# Designing a nanobody against the toxin RelE

The target was RelE from Alphaproteobacteria, the toxin of a toxin-antitoxin pair known as an addiction module. The site combined a few of its strands with neighboring helices, offering a nanobody both hydrophobic and charged side chains.

Target sequence: MDFFRTKSYEKGLKRLAKLGASQADLDAIEPMIAANPETGDLIKGSGGLRKMRFAYGAAGKSGGGRTIYYVLIGEDQAYLLTAYPKVDKDDLSADELKMFKALIKELLK

Starting nanobody: EVQLVESGGGVVQPGGSLRLSCAASGFPVGSRNTYWYRQAAGIERELIASINVLELIKYVDSVKGRFTISRDNSENTMYLQMNSLRAEDTGLYYCAATKKPTRRPLSPPGYWGQGTLVTVSS

Modelled complex:
């Protein structure tokens, strides 16, 4: 499976590292999606965006982190749209959802 | 008269950092998929990082978490920030770009730079 990242995802990884995520924690995100592309919950009204939870740091306290992604199953591709600690937010805002939906629409057309 | 000109290569100790630049002329750098490749002695040139026109980024596993690709559209320049350098990162580093605009993230490059040498040694 090929993984592609947005700038928002890259910024998210840096934020998670500042809050104690190890490189091993962050490196585990792609293998979890590759093992089961549908491991994340579908986000209602998103047109196929998924939210996967993951633990980071010591004991994974306070709910850990989130990855928002999209899988194009027929092409064996995953698009890593953003990542963040739960302490910053749990769900995407309406504006973030609209932005990522527009990106996926542009990508697929 | 498309040109890609790499700079910033040099000699650095293990654990060190370097920033490579790729100055583009003849096209806006943000209008193409752009790439960094490297070639070690006796080995085929390998893709190490890419950024496409939608700013979707891919790295090979050997550089993930250590290297960062970026672009500055106002300077028409692409960059590769290399941190935590290792002896196996030694090689000739090329920037490359697609000949045509494309939304497909891994389209083959059609333009190449001349390369800049990076040597990681004690």

Residues are numbered sequentially along each chain, without an antibody numbering scheme. All structures were modeled, and the effects on binding are computed estimates that no experiment has tested.

At the start, the nanobody's CDR2 loop lay along the target strand running from Asp2 to Arg5, and also reached target Lys7, Tyr79, Glu106 and Leu107. Its CDR3 loop touched target Phe4 and Glu106. Each mutant was made from, and compared with, the parent sequence, meaning the best design up to that point.

1. Ile57→Glu was predicted to weaken binding. In CDR2, Ile57 had formed a backbone-to-backbone hydrogen bond with target Arg5, whereas the mutant could not be placed reliably on the target. Glutamate has the same backbone, so its side chain was the likely problem, perhaps repelled by nearby target Glu10.

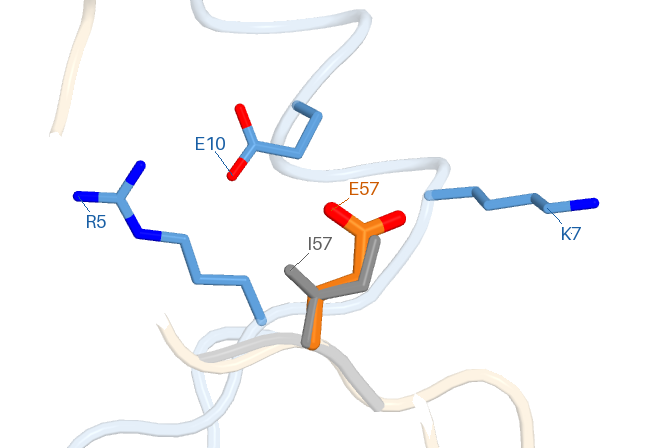
Ile57→Glu beside target Arg5, Lys7 and Glu10, with the old side chain gray, the new one orange and target residues blue. These views use one predicted model apiece and draw its polar contacts as dashes; the discussion ignores those that don't recur across predictions.

2. Arg103→Leu was inferior by the score. This CDR3 arginine had rested against target Glu106, and with leucine the binding pose became uncertain. A pure hydrocarbon side chain was probably a poor partner for that acidic residue.

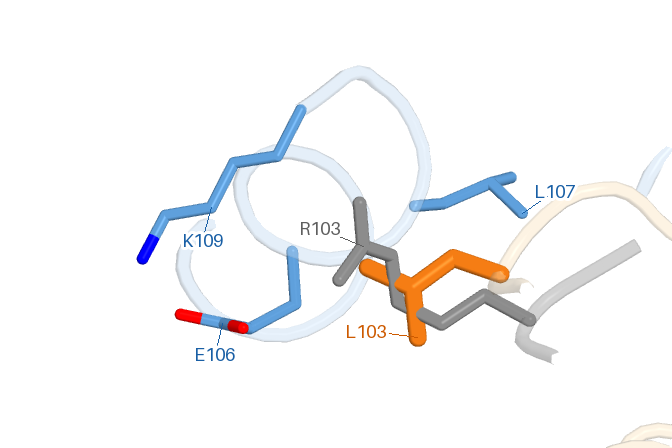
Arg103→Leu near target Glu106, Leu107 and Lys109.

3. Thr98→Ser + Lys100→Gly + Pro109→Val left predicted binding about the same. None of these CDR3 positions made consistent contact with the target before or after, which may explain the indifference.

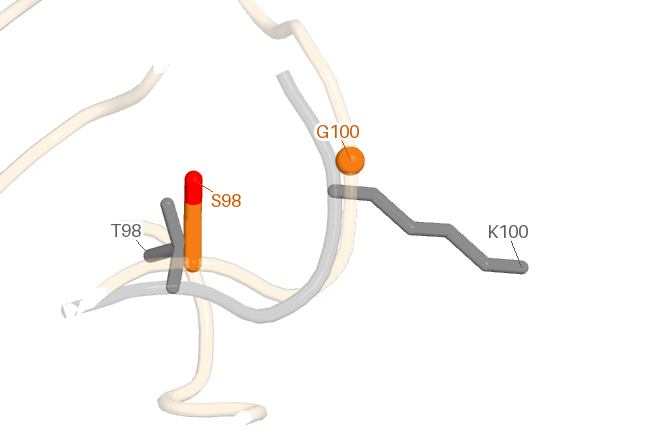
Thr98→Ser and Lys100→Gly, with no target residue close enough to show.

4. Arg103→Asn scored about level with the parent sequence and was not kept. In place of arginine's packing against target Glu106, asparagine hydrogen-bonded to that residue's backbone, while binder Leu54 gained contact with target Leu103. Set beside the leucine result, this suggested that polarity mattered more here than positive charge.

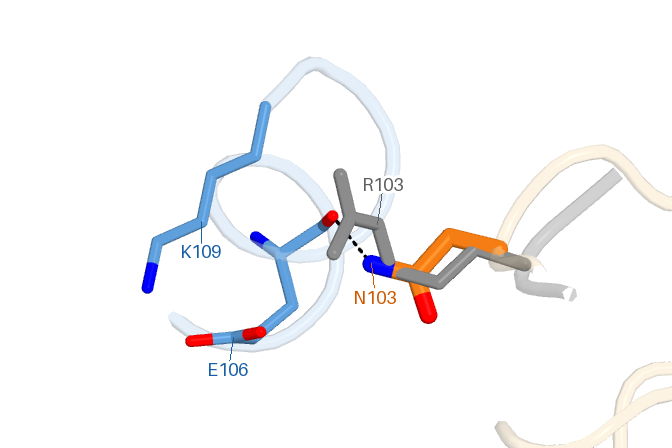
Arg103→Asn with target Glu106 and Lys109.

5. Glu55→Asn + Lys58→Val + Tyr59→Val was predicted to weaken binding greatly. In CDR2, Glu55 had formed a salt bridge with target Lys7, and Lys58 had formed another with target Asp2 while touching Phe4. Tyr59 had only grazed target Arg5 and Glu10. No dependable pose emerged, plausibly because both charge pairs were removed, though no single mutation could be blamed.

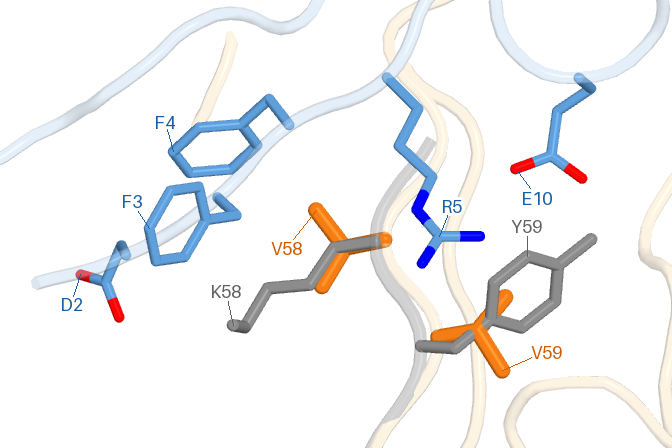
Lys58→Val and Tyr59→Val overlaid on the parent's pose, near target Asp2, Phe4, Arg5 and Glu10.

6. Leu56→Asn + Arg103→Lys + Leu106→Glu was far inferior by the score, and its placement was uncertain. Binder Leu56 had nestled against target Tyr79 and Leu107, binder Arg103 against target Glu106, and binder Leu106 against target Phe4. Lysine preserved the positive charge, so making both leucines polar seemed the likelier cause.

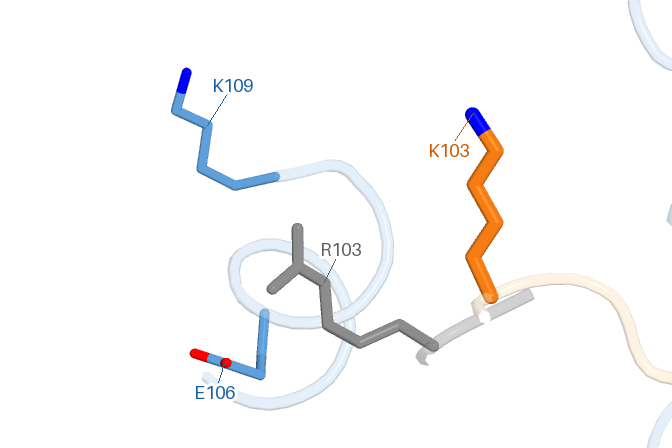
Arg103→Lys overlaid on the parent's pose, beside target Glu106 and Lys109.

7. Lys58→Asn + Arg103→Ser + Pro105→Met sharply weakened predicted binding. Lys58 had paired with target Asp2, Arg103 had touched target Glu106, and Pro105 in CDR3 had leaned on target Phe4. Disturbing both loops at once may have cost too much, but without a trustworthy pose the new contacts were unknown.

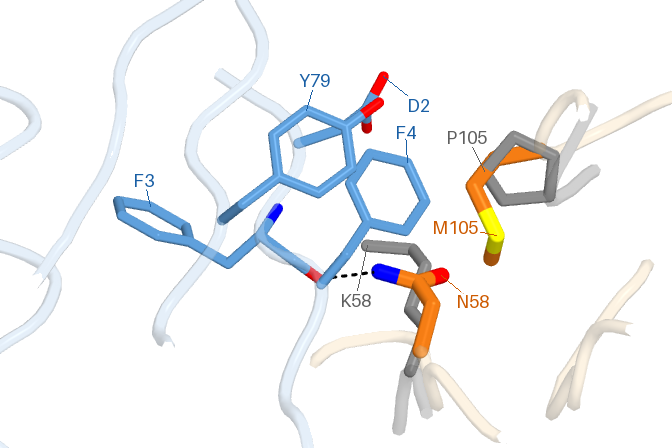
Lys58→Asn and Pro105→Met around target Asp2, Phe4 and Tyr79.

8. Ile57→Thr + Lys58→Val + Pro105→Glu was much inferior by the score. The mutations altered the residue bonded to target Arg5, removed the charge paired with target Asp2, and put an acid where proline had met target Phe4. That aromatic ring would be expected to disfavor glutamate, although the model gave no clear pose to check.

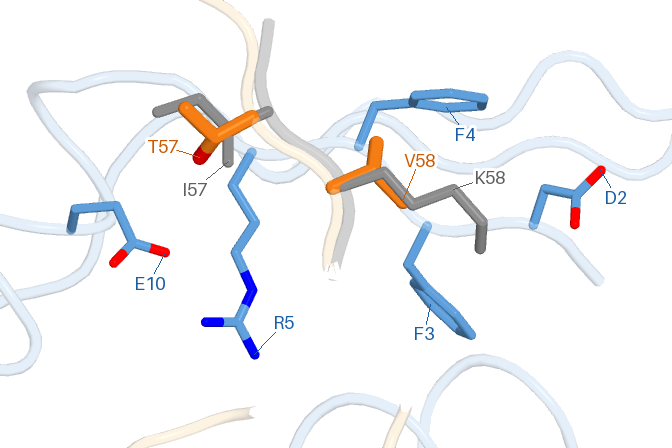
Ile57→Thr and Lys58→Val overlaid on the parent's pose, along target Asp2, Phe4 and Arg5.

9. Ile57→Thr alone made little difference to predicted binding and was not adopted. Threonine kept the backbone pairing with target Arg5 and added a hydrogen bond to that residue's backbone. Binder Leu54 and Lys58 also gained packing against target Leu103 and Asp2, respectively, with no evident benefit. Threonine by itself therefore did not explain the previous mutant's decline.

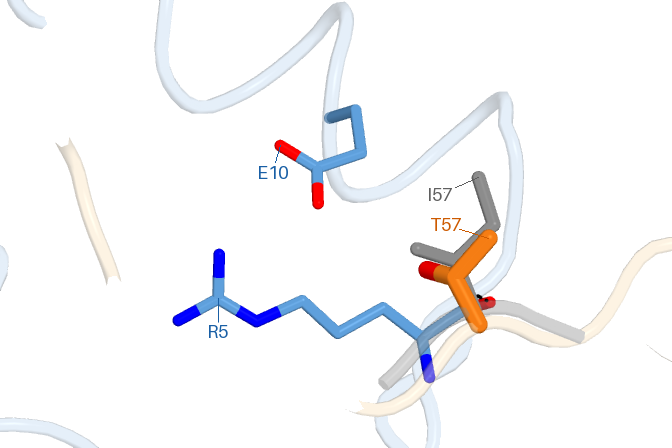
Ile57→Thr next to target Arg5 and Glu10.

10. Lys58→Tyr was predicted to strengthen binding, and this mutant became the parent sequence. The salt bridge to target Asp2 disappeared while contact with target Phe4 remained, suggesting that an aromatic ring suited the phenylalanine better than a flexible lysine did. Binder Leu54 also reached target Leu103, but that contact had already appeared in mutants that scored no better.

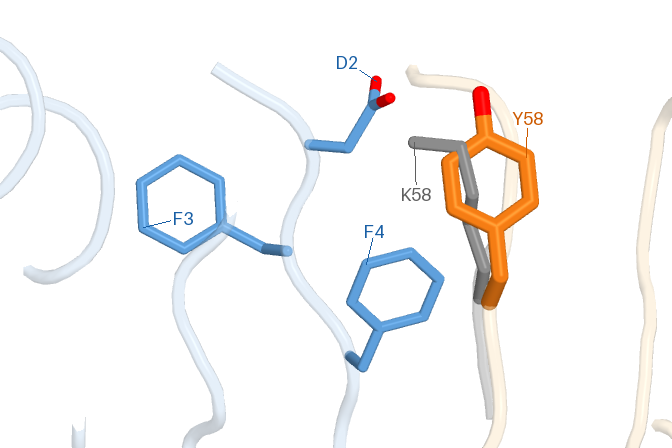
Lys58→Tyr beside target Asp2, Phe3 and Phe4.

11. Leu56→Glu greatly weakened predicted binding. Leucine had sat against the hydrophobic side chains of target Tyr79 and Leu107, and the mutant had no convincing pose. Stripping water from a carboxylate to fit it into that patch would probably be costly.

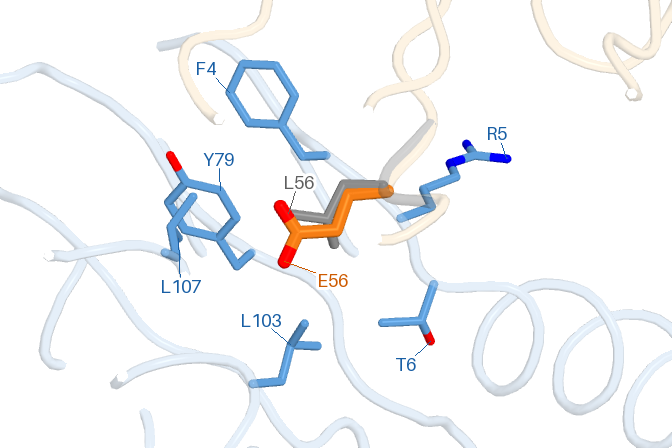
Leu56→Glu overlaid on the parent's pose, among target Phe4, Tyr79, Leu103 and Leu107.

12. Gly30→Asn + Leu56→Val + Ile57→Val was superior by the score, and all three mutations entered the parent sequence. Val56 kept leucine's contact with target Leu107 but traded Tyr79 for Phe4 and Thr6. Val57 retained the backbone bond to target Arg5 and now packed against it too, while binder Leu54 lost touch with target Leu103. Position 30 in CDR1 had no regular target contact in either form. Valine favors extended backbones and may have fitted the target strand better, but the individual contributions were not separated.

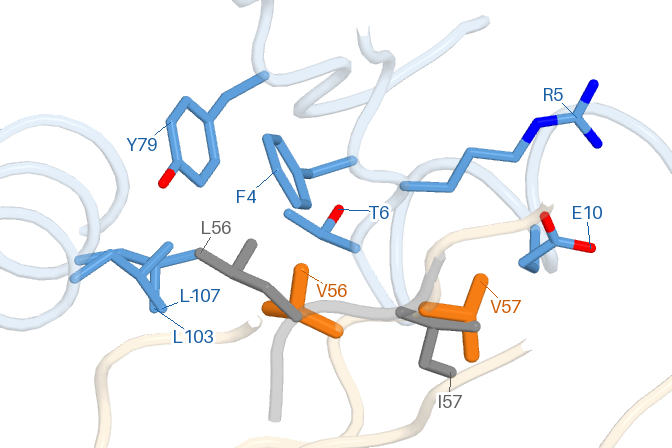
Leu56→Val and Ile57→Val with target Phe4, Arg5, Thr6, Tyr79 and Leu107.

13. Arg103→His strengthened predicted binding and was carried forward. In the parent sequence, arginine had both packed against target Glu106 and formed a salt bridge with it. Histidine kept the packing and made a hydrogen bond instead. Its compact ring may have supplied a polar partner with less flexibility to lose on binding.

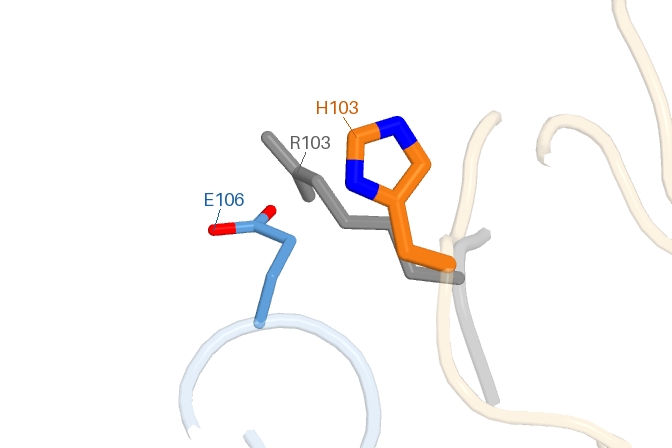
Arg103→His facing target Glu106.

14. Tyr58→Phe + His103→Tyr + Pro105→Leu was far inferior by the score. Phe58 touched target Asp2 and Phe4, as tyrosine had in the parent sequence. Tyr103 lay against target Glu106 and Leu107 but lacked histidine's hydrogen bond, and Leu105 kept proline's contact with target Phe4 while losing the one with Leu107. Those losses, or a looser CDR3 without proline, may have contributed, though the contacts hardly explained so large a drop.

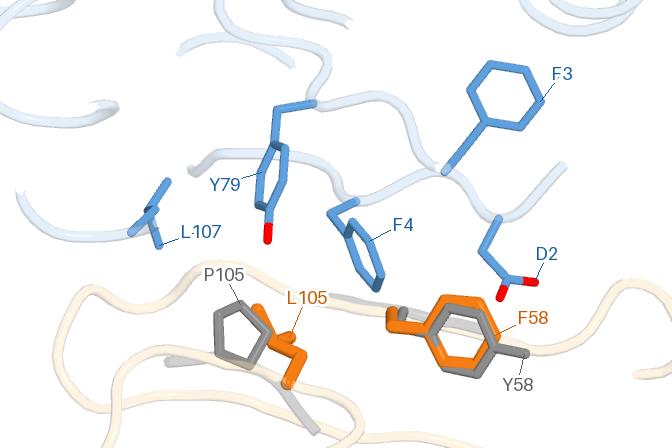
Tyr58→Phe and Pro105→Leu near target Asp2, Phe4, Tyr79 and Leu107.

15. Val56→Gln was predicted to weaken binding severely. Valine had fitted among target Phe4, Thr6 and Leu107, and glutamine left the complex poorly defined. Since even an uncharged amide fared badly, this position appeared to need a hydrophobic side chain.

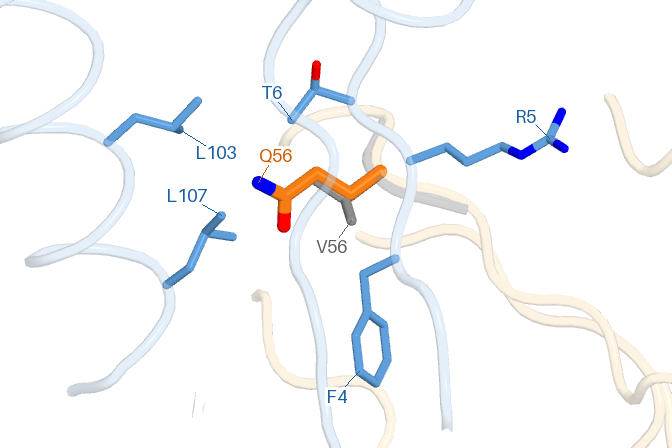
Val56→Gln overlaid on the parent's pose, among target Phe4, Thr6 and Leu107.

16. Leu54→Asp was much inferior by the score. This CDR2 leucine had rested on target Leu107, and no reliable pose remained with aspartate. The acid probably sacrificed hydrophobic contact and may also have been repelled by target Glu106.

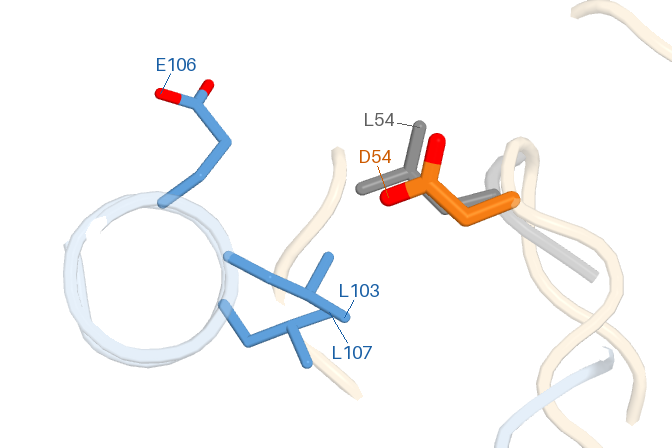
Leu54→Asp overlaid on the parent's pose, near target Leu103, Glu106 and Leu107.

17. Val57→Arg left predicted binding essentially unchanged, so valine stayed. Arginine lost the packing against target Arg5 but preserved the backbone bond, and binder Tyr58 gained a hydrogen bond to target Asp2. Tolerance of so different a side chain suggested that position 57 worked mainly through its backbone.

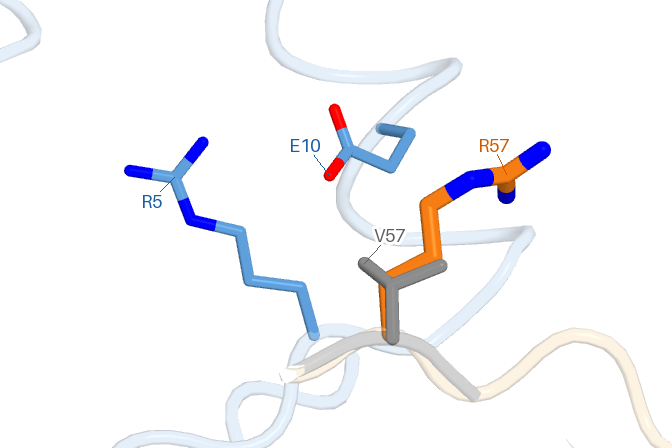
Val57→Arg alongside target Arg5 and Glu10.

18. Leu54→Asp + Tyr58→Phe + Pro105→Trp was predicted to weaken binding greatly, and the mutant could not be positioned with confidence. Leu54 had contacted target Leu107, Tyr58 target Asp2 and Phe4, and Pro105 target Phe4 and Leu107. Aspartate had already caused a large drop alone, so little could be inferred about the two aromatic replacements.

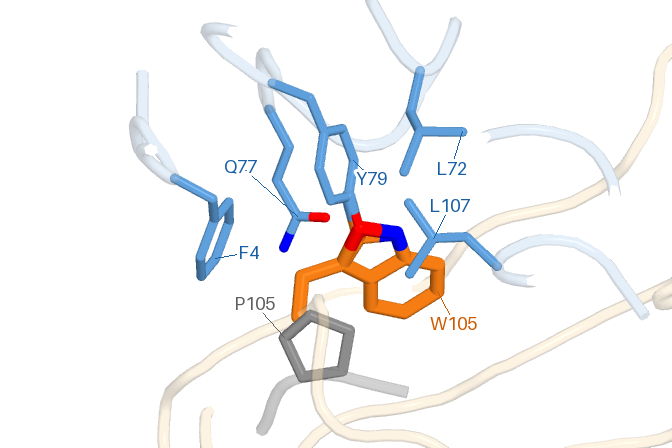
Pro105→Trp near target Phe4, Leu72, Gln77, Tyr79 and Leu107.

The best design overall was mutant 13, which carried Gly30→Asn + Leu56→Val + Ile57→Val + Lys58→Tyr + Arg103→His. It was far superior to the starting nanobody by the score, and its interface was predicted with confidence.

Final nanobody: EVQLVESGGGVVQPGGSLRLSCAASGFPVNSRNTYWYRQAAGIERELIASINVLEVVYYVDSVKGRFTISRDNSENTMYLQMNSLRAEDTGLYYCAATKKPTHRPLSPPGYWGQGTLVTVSS

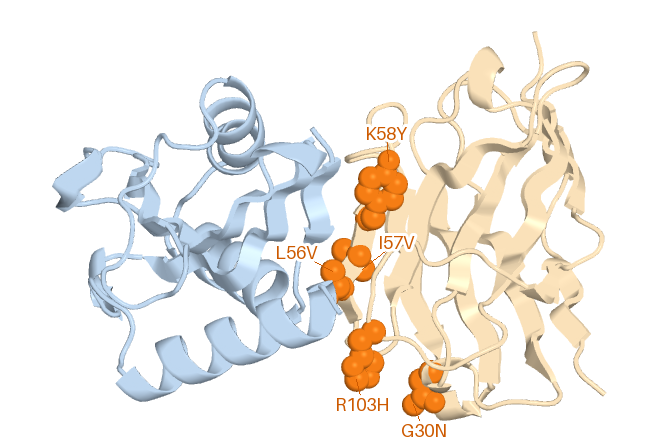
The whole final complex, with the target pale blue, the binder pale orange and side chains that differ from the start as orange spheres.

The predictions favored a binder that covered target Phe4 and Leu107 with hydrophobic side chains: leucine at binder position 54, valine or leucine at 56, and the ring of tyrosine at 58. Binder Pro105 and Leu106 completed that cover, though neither was mutated alone. Position 57 paired its backbone with target Arg5 and accepted isoleucine, threonine, valine or arginine.

Around this core, the predictions favored a hydrogen-bonding partner for target Glu106 at binder position 103, with histidine the best of those tried. Binder Glu55 and framework Lys64 retained salt bridges to target Lys7 and Glu30, respectively, although their worth was not isolated. The choices to avoid, by these predictions, were an acid at 54 or 57, a polar or charged side chain at 56, and a nonpolar one such as leucine at 103.